The target was a CoA-binding domain protein from Aminomonas paucivorans, with this sequence: MTFEDIVRKWVCVPSRVALVGASPREDRPVSGIQAYLQARGFTVYPVNPAYRGASLGGVPCLGGLEDLPGPVDLVVLFLSPEKQAEALHQVRRLSPTPVVWFQPGAENPLGAENLRREGVEVVEDCILATHKRLCGKA

The starting design was a 63-residue minibinder: SSKAQARAGLRFLLNYEKYMMERYERELREVRGDPEGRRLVERRRARFLAWMREEYREVLAEL

Structure prediction before any mutation:
């Protein structure tokens, strides 16, 4: 799929989104994005082993992607590249394979290249900015 | 309103910038004495700031 196809299908229509690197702190970008998506009808799964079982944005935080209760459409990464290895390993085990979305500050050129070679859809952008820019028009 | 959305967007960007600059500062300390590591962190920071500059330009144009 092209970037435009991904946005039309999974961003401009509420979808199922895992946020990897979720936080209970309101001043973290991930927390603002969680609130933004939930307010717009997205099903959001916060993921962070440090906060497993804590209530983040009114939902339980998962310890890893292996704990997802079912398929997701997007996996959005907030982690620094050096902290992504486990999440990228877990993503490959999800079926169907979600789009892997790297937030600004989480870009991983080698990881993204490897995923694309495996046929995984990859985006490098801000999901909130994308939604605001491209999904406000009918 | 468009101005209310622009103000909310500005607050989000300012928070994102603050958080990421603090993160890059920590990462640079972790690679102290590693010139290759420093170059990689500095490159990622530069990419992030380029994104921020573009986003600020768009938000400020609506104010």

No binding was measured for this account, and every structure and effect in it is a prediction.

The binder met the target with two helices. On the first, F12 rested against the target's I33, C126 and L128, while Y16 lay between target prolines P29 and P104 and hydrogen-bonded to Q103 and the P104 backbone. Farther along, R23 reached the target loop holding F78 and S80. The second helix set F48 and W51 against the target's P104, and its R47, E55 and E58 formed salt bridges. Each design below was compared with the parent sequence, meaning the best one up to that point.

F12L, on the first helix, was computed to be strongly unfavorable. The phenylalanine had spanned the target's I33, C126 and L128, whereas leucine leaned only on target G32. Leucine is also hydrophobic, but in this setting it apparently lacked the reach to cover the patch.

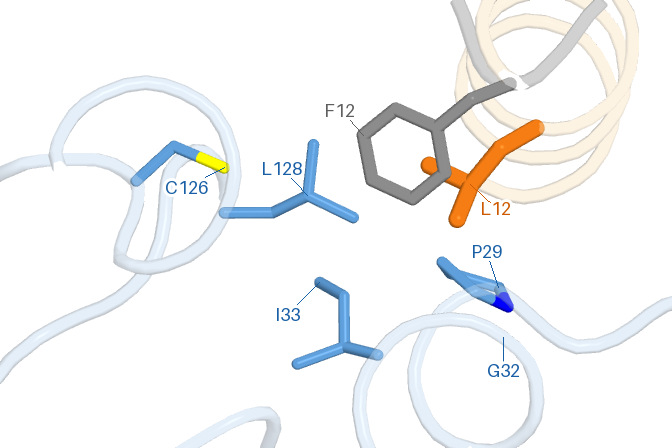
F12L near target G32, I33, C126 and L128, with the old side chain gray, the new one orange and target residues blue. The close-ups each come from a single predicted structure, whose polar contacts are dashed; some don't hold up in repeat predictions, and the text doesn't count them.

R23F and R44S, one on each helix, had a large negative predicted effect. R23 had hydrogen-bonded to the target's S80 and F78 backbone; phenylalanine, which has no side-chain donor, just lay against S80 and G105. S44 exchanged contact with target P81 for a hydrogen bond to E107. The binder's F12 and Y16 also lost contacts, and neither mutation could be blamed alone.

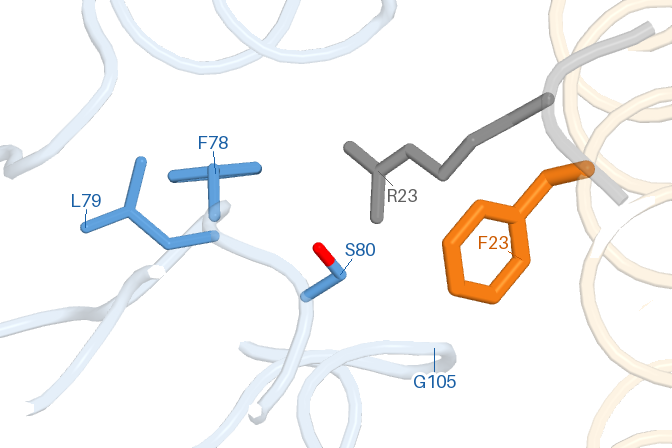
R23F with target F78, S80 and G105.

For Y16H, the predicted effect was strongly negative. The tyrosine had combined ring contacts to target P29 and P104 with hydrogen bonds to Q103 and the P104 backbone. With histidine, the binder could not be placed reliably. The shorter, more polar ring probably could not do both jobs.

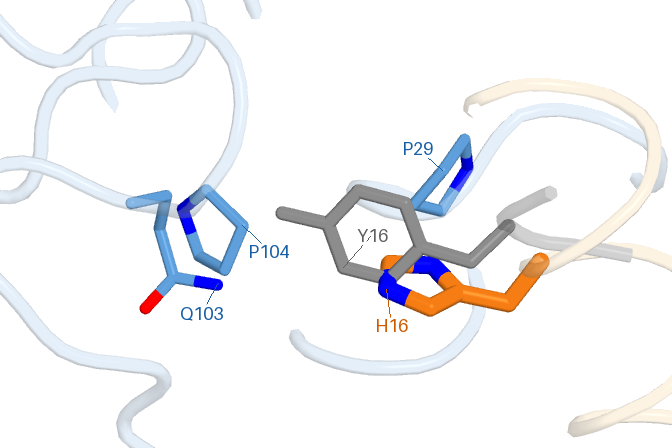
Y16H with target P29, Q103 and P104.

E55N, on the second helix, was computed to be roughly neutral. The salt bridge to target R133 disappeared, and asparagine only grazed A129 and R133. Exposed ion pairs often contribute little because water competes for both partners, which may have been the case here.

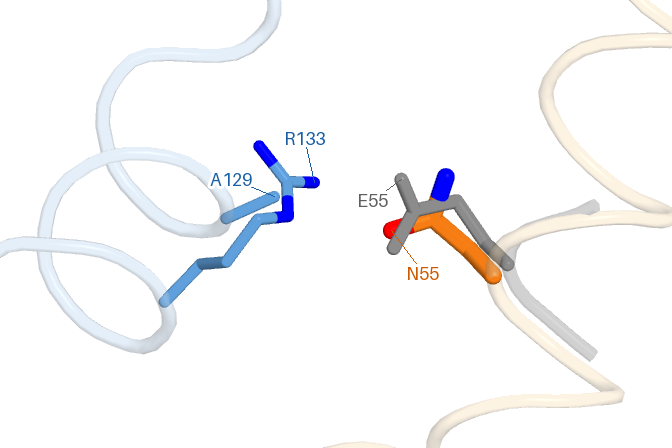
E55N with target A129 and R133.

R23K was computed to be highly unfavorable. Lysine kept the charge and the hydrogen bond to target S80 but missed the F78 backbone, and the binder's Y16, M20 and R47 each lost an interaction. This suggested that arginine's broad guanidinium group, able to donate in several directions, mattered beyond its charge.

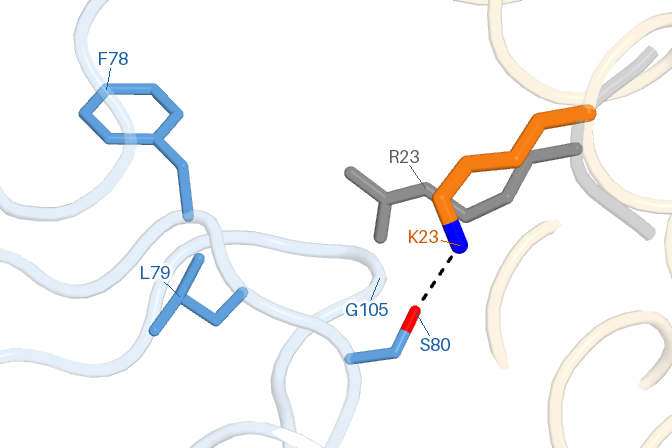
R23K with target F78, L79 and S80.

The predicted effect of R47Y was negative. The arginine had reached from the second helix to form salt bridges with target E107 and E124, while tyrosine found no lasting partner. Either the lost pairing or a poor fit of the bulky ring could have been responsible.

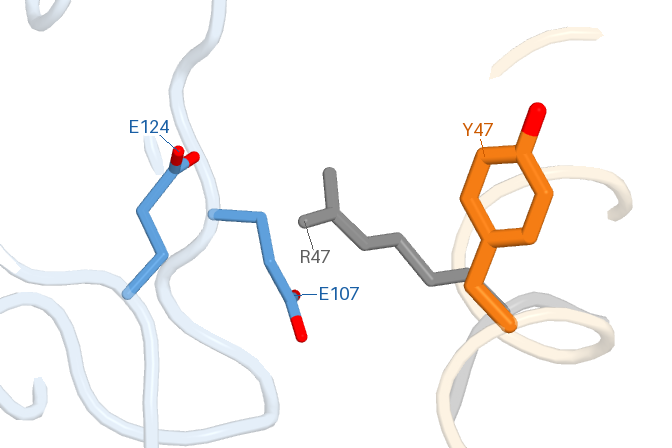
R47Y with target E107 and E124.

Together, F48N and E55Q were computed to be very unfavorable. N48 still touched target P104 and added a hydrogen bond to E107, while Q55 gave up the bridge to target R133. Since E55N had been tolerated, suspicion fell on putting a polar amide against the proline, although F48N was not tried alone.

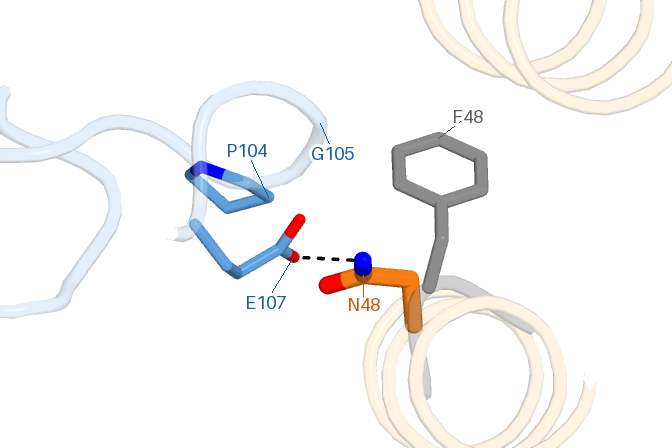
F48N with target P104, G105 and E107.

Pairing R44N with E58Q gave a strongly negative predicted effect. Position 44 moved from target P81 to E107, and the binder's R47 lost its salt bridge to that glutamate. Q58 no longer paired with target R133 and merely brushed K132. The share of each mutation remained unresolved.

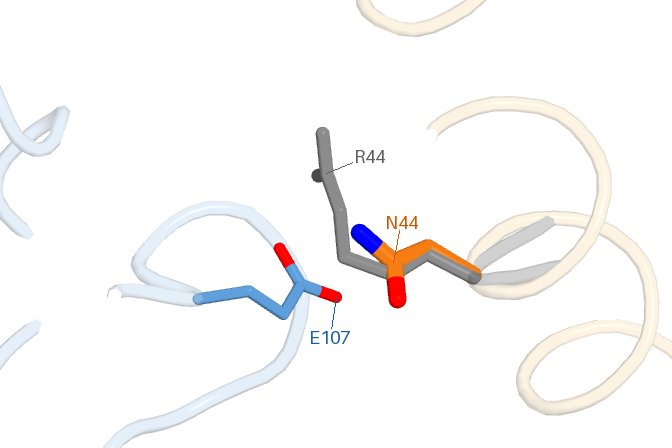
R44N with target E107, the old binder laid onto the new pose.

Q5E with A50R was computed to be favorable, and this design became the parent sequence. Q5 had made a backbone hydrogen bond with target K132, which E5 only skimmed, and position 50 had no stable target contact before or after. These contacts did not explain the gain, and neither mutation could be credited separately. In the new parent's model, F12 also reached target P29, and R44 formed a salt bridge with target E82.

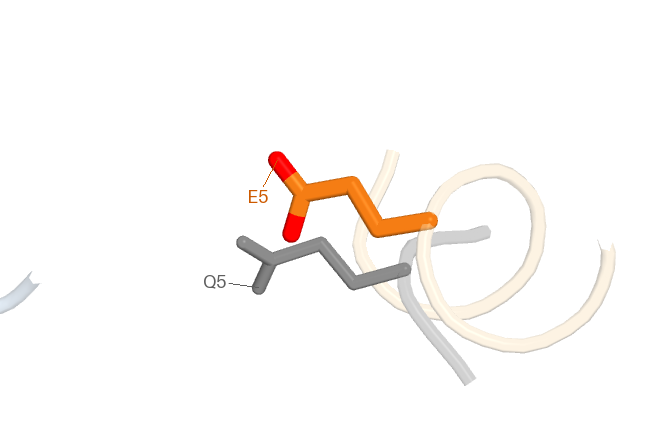
Q5E, with no target residue close enough to be drawn.

For F12M combined with R44Y, the predicted effect was sharply negative. F12 had covered the target's P29, I33, C126 and L128, and R44 had engaged P81 and E82. The mutant yielded no trustworthy binding arrangement, so its new contacts could not be interpreted.

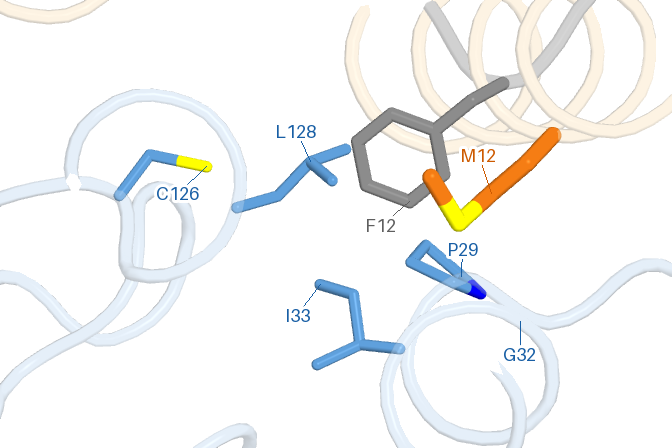
F12M with target P29, I33, C126 and L128.

R44Y alone was computed to be unfavorable, though less severely. Tyrosine left target P81 and E82 for E107 and P109, and the binder lost the bridges from R47 to target E107 and from E58 to target R133. Like serine and asparagine before it, the replacement drifted toward E107, suggesting that arginine helped hold this end of the helix by P81.

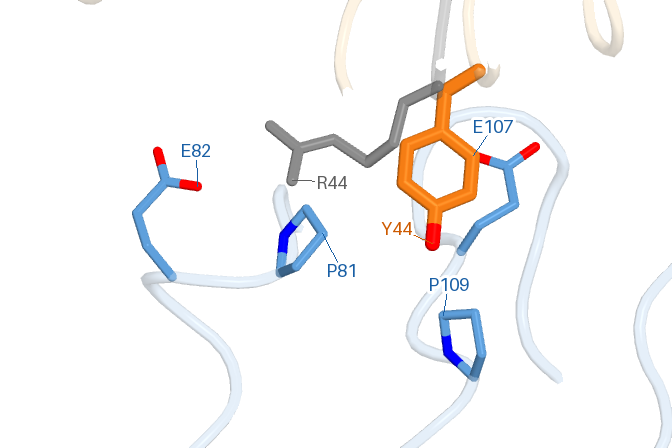
R44Y with target P81, E82, E107 and P109.

F12L together with F48L left the prediction essentially unchanged. L12 again traded the broad hydrophobic patch for target G32, while L48 preserved the contact with target P104. The contacts did not reveal why F12L was tolerated here after its earlier large cost. Both the parent and position 48 differed, so the need for a ring at 12 seemed to depend on context.

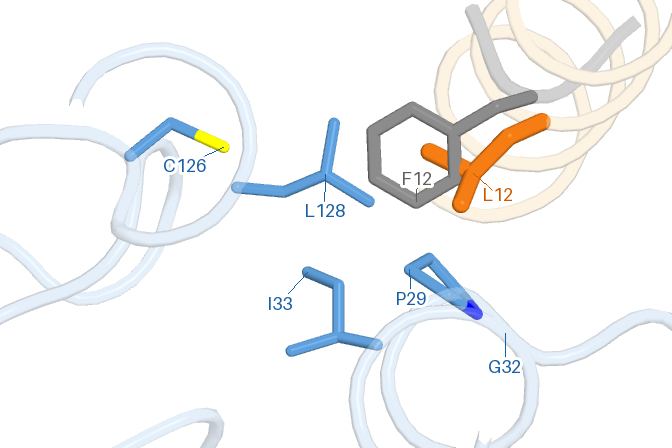
F12L with target P29, G32, I33, C126 and L128.

M20F, on the first helix, had a negative predicted effect. Phenylalanine kept methionine's contact with target G105 and added F78. However, the binder's F12 lost target C126, R44 lost its bridge to target E82, and R47 lay less closely against target E107. The rigid ring may have displaced its neighbors where flexible methionine could adapt.

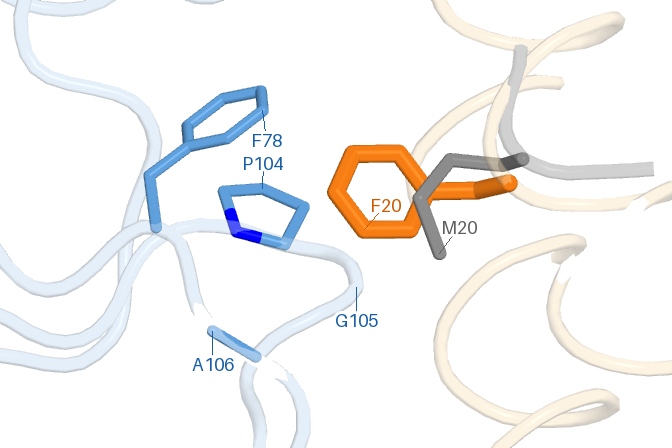
M20F with target F78, P104 and G105.

The charge reversal R47E was computed to be about neutral. Both bridges, to target E107 and E124, vanished without replacement, and the binder's E27 no longer sat near the like-charged target E82. Those bridges therefore looked dispensable, and their loss alone was an unlikely explanation for the cost of R47Y.

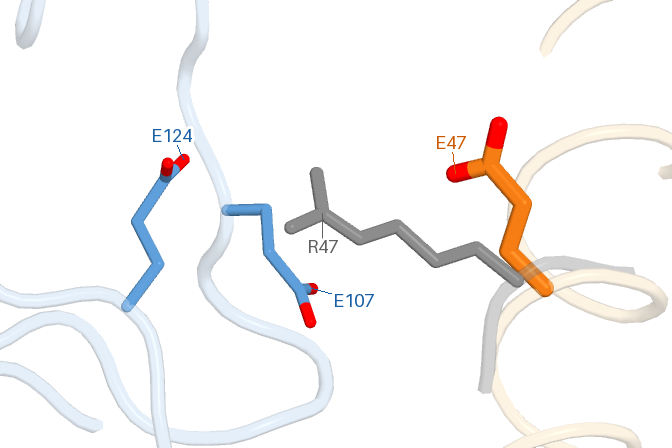
R47E with target E107 and E124.

G9W and Y16R, both on the first helix, were jointly computed to be strongly unfavorable. Tryptophan reached target L128 and K132, where glycine had hardly made contact. R16 kept target P29 but lost P104 and the tyrosine's hydrogen bonds. Given Y16H, position 16 was the likelier cause, but the effect of W9 was not isolated.

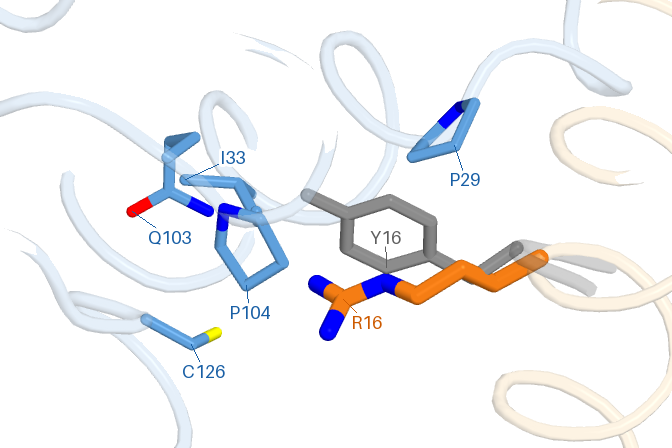
Y16R with target P29, Q103 and P104.

Y19A with E58A made no clear predicted difference. Alanine at 19 retained little of the ring's contact with target R28 and P29, and A58 dropped the bridge to target R133. A new bridge from the binder's E22 to target R28 may have compensated in part.

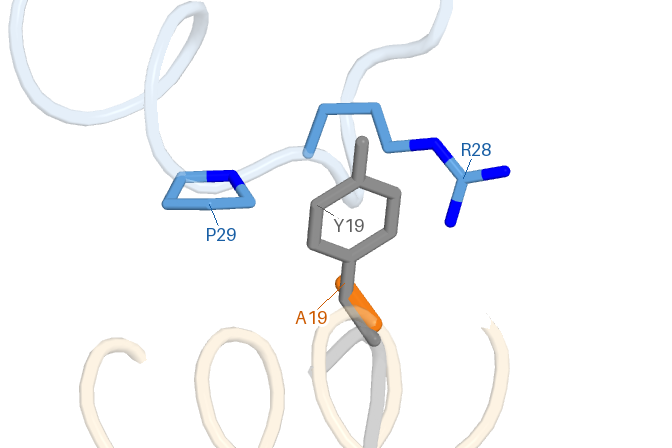
Y19A with target R28 and P29.

The predicted effect of Y19S was likewise negligible. Serine only skirted target D27, R28 and P29, and the binder's R26 came close to the like-charged R28. With two small replacements tolerated, the ring at 19 appeared to contribute little.

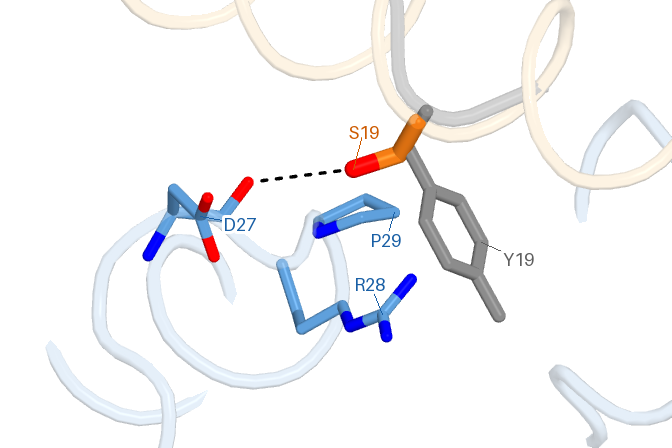
Y19S with target D27, R28 and P29.

Y16F plus R44Y was computed to be very unfavorable. Lacking the hydroxyl, F16 lost the hydrogen bonds to target Q103 and P104 and lay against P29 and C126. Y44 again turned to target E107, and the whole binder shifted. The cost exceeded that of R44Y alone, suggesting that the hydroxyl helped fix the binder's position.

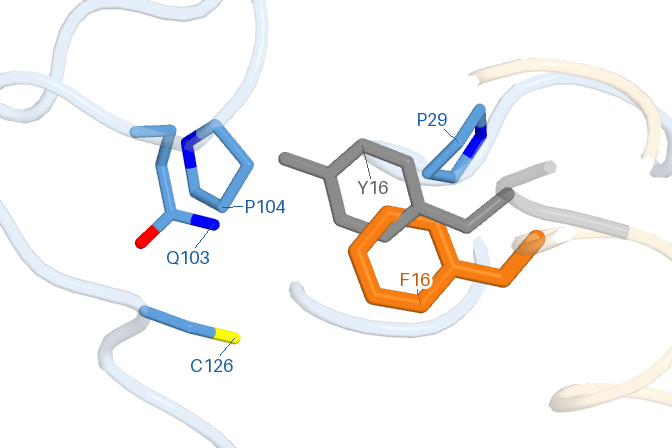
Y16F with target P29, Q103, P104 and C126.

G9F had a positive predicted effect and was carried forward. Where glycine had scarcely reached target K132, phenylalanine settled against L128, A129 and K132, and the binder's E62 gained a salt bridge to that lysine. The ring probably extended the hydrophobic contact of nearby F12, and replacing glycine may also have steadied the helix.

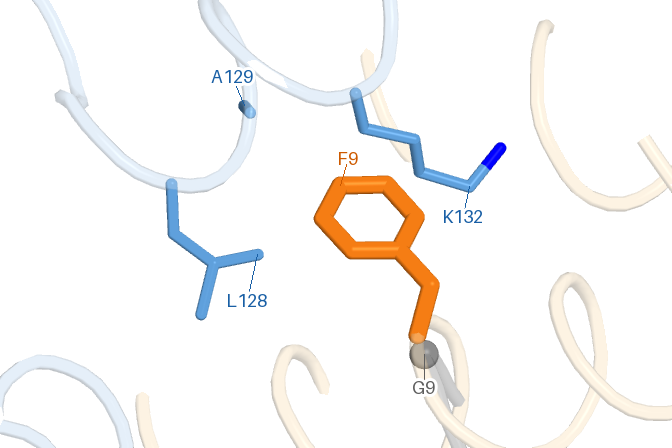
G9F with target L128, A129 and K132.

The best design overall carried Q5E, G9F and A50R, and it was computed to be favorable relative to the start, with a confidently modelled interface: SSKAEARAFLRFLLNYEKYMMERYERELREVRGDPEGRRLVERRRARFLRWMREEYREVLAEL

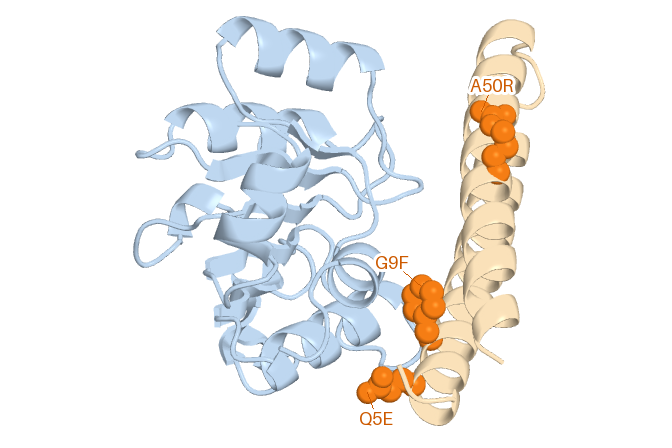
The whole final complex, with the target pale blue, the binder pale orange and the side chains that differ from the start as orange spheres.

For this target, the predictions favor a hydrophobic center held in place by a few well-aimed polar groups. They favor tyrosine at binder position 16, with its ring against the target's prolines and hydrogen bonds to Q103 and the P104 backbone. Phenylalanine at 9 suits the target's L128, A129 and K132. Phenylalanine is also the safer choice at 12, over target P29, I33, C126 and L128, although leucine passed in one context. Position 48 appears to need a nonpolar side chain against target P104, which W51 also covered in the models but was never varied.

The predictions also favor keeping arginine at 44, beside target P81 and E82, and at 23, although the starting hydrogen bonds of R23 were not evident in the final model. They argue against phenylalanine at 20, tyrosine at 44 or 47, and even the conservative lysine at 23. The ring at 19 and the salt bridges from 47, 55 and 58 could each be given up with little predicted change, so those positions offer the most room to vary.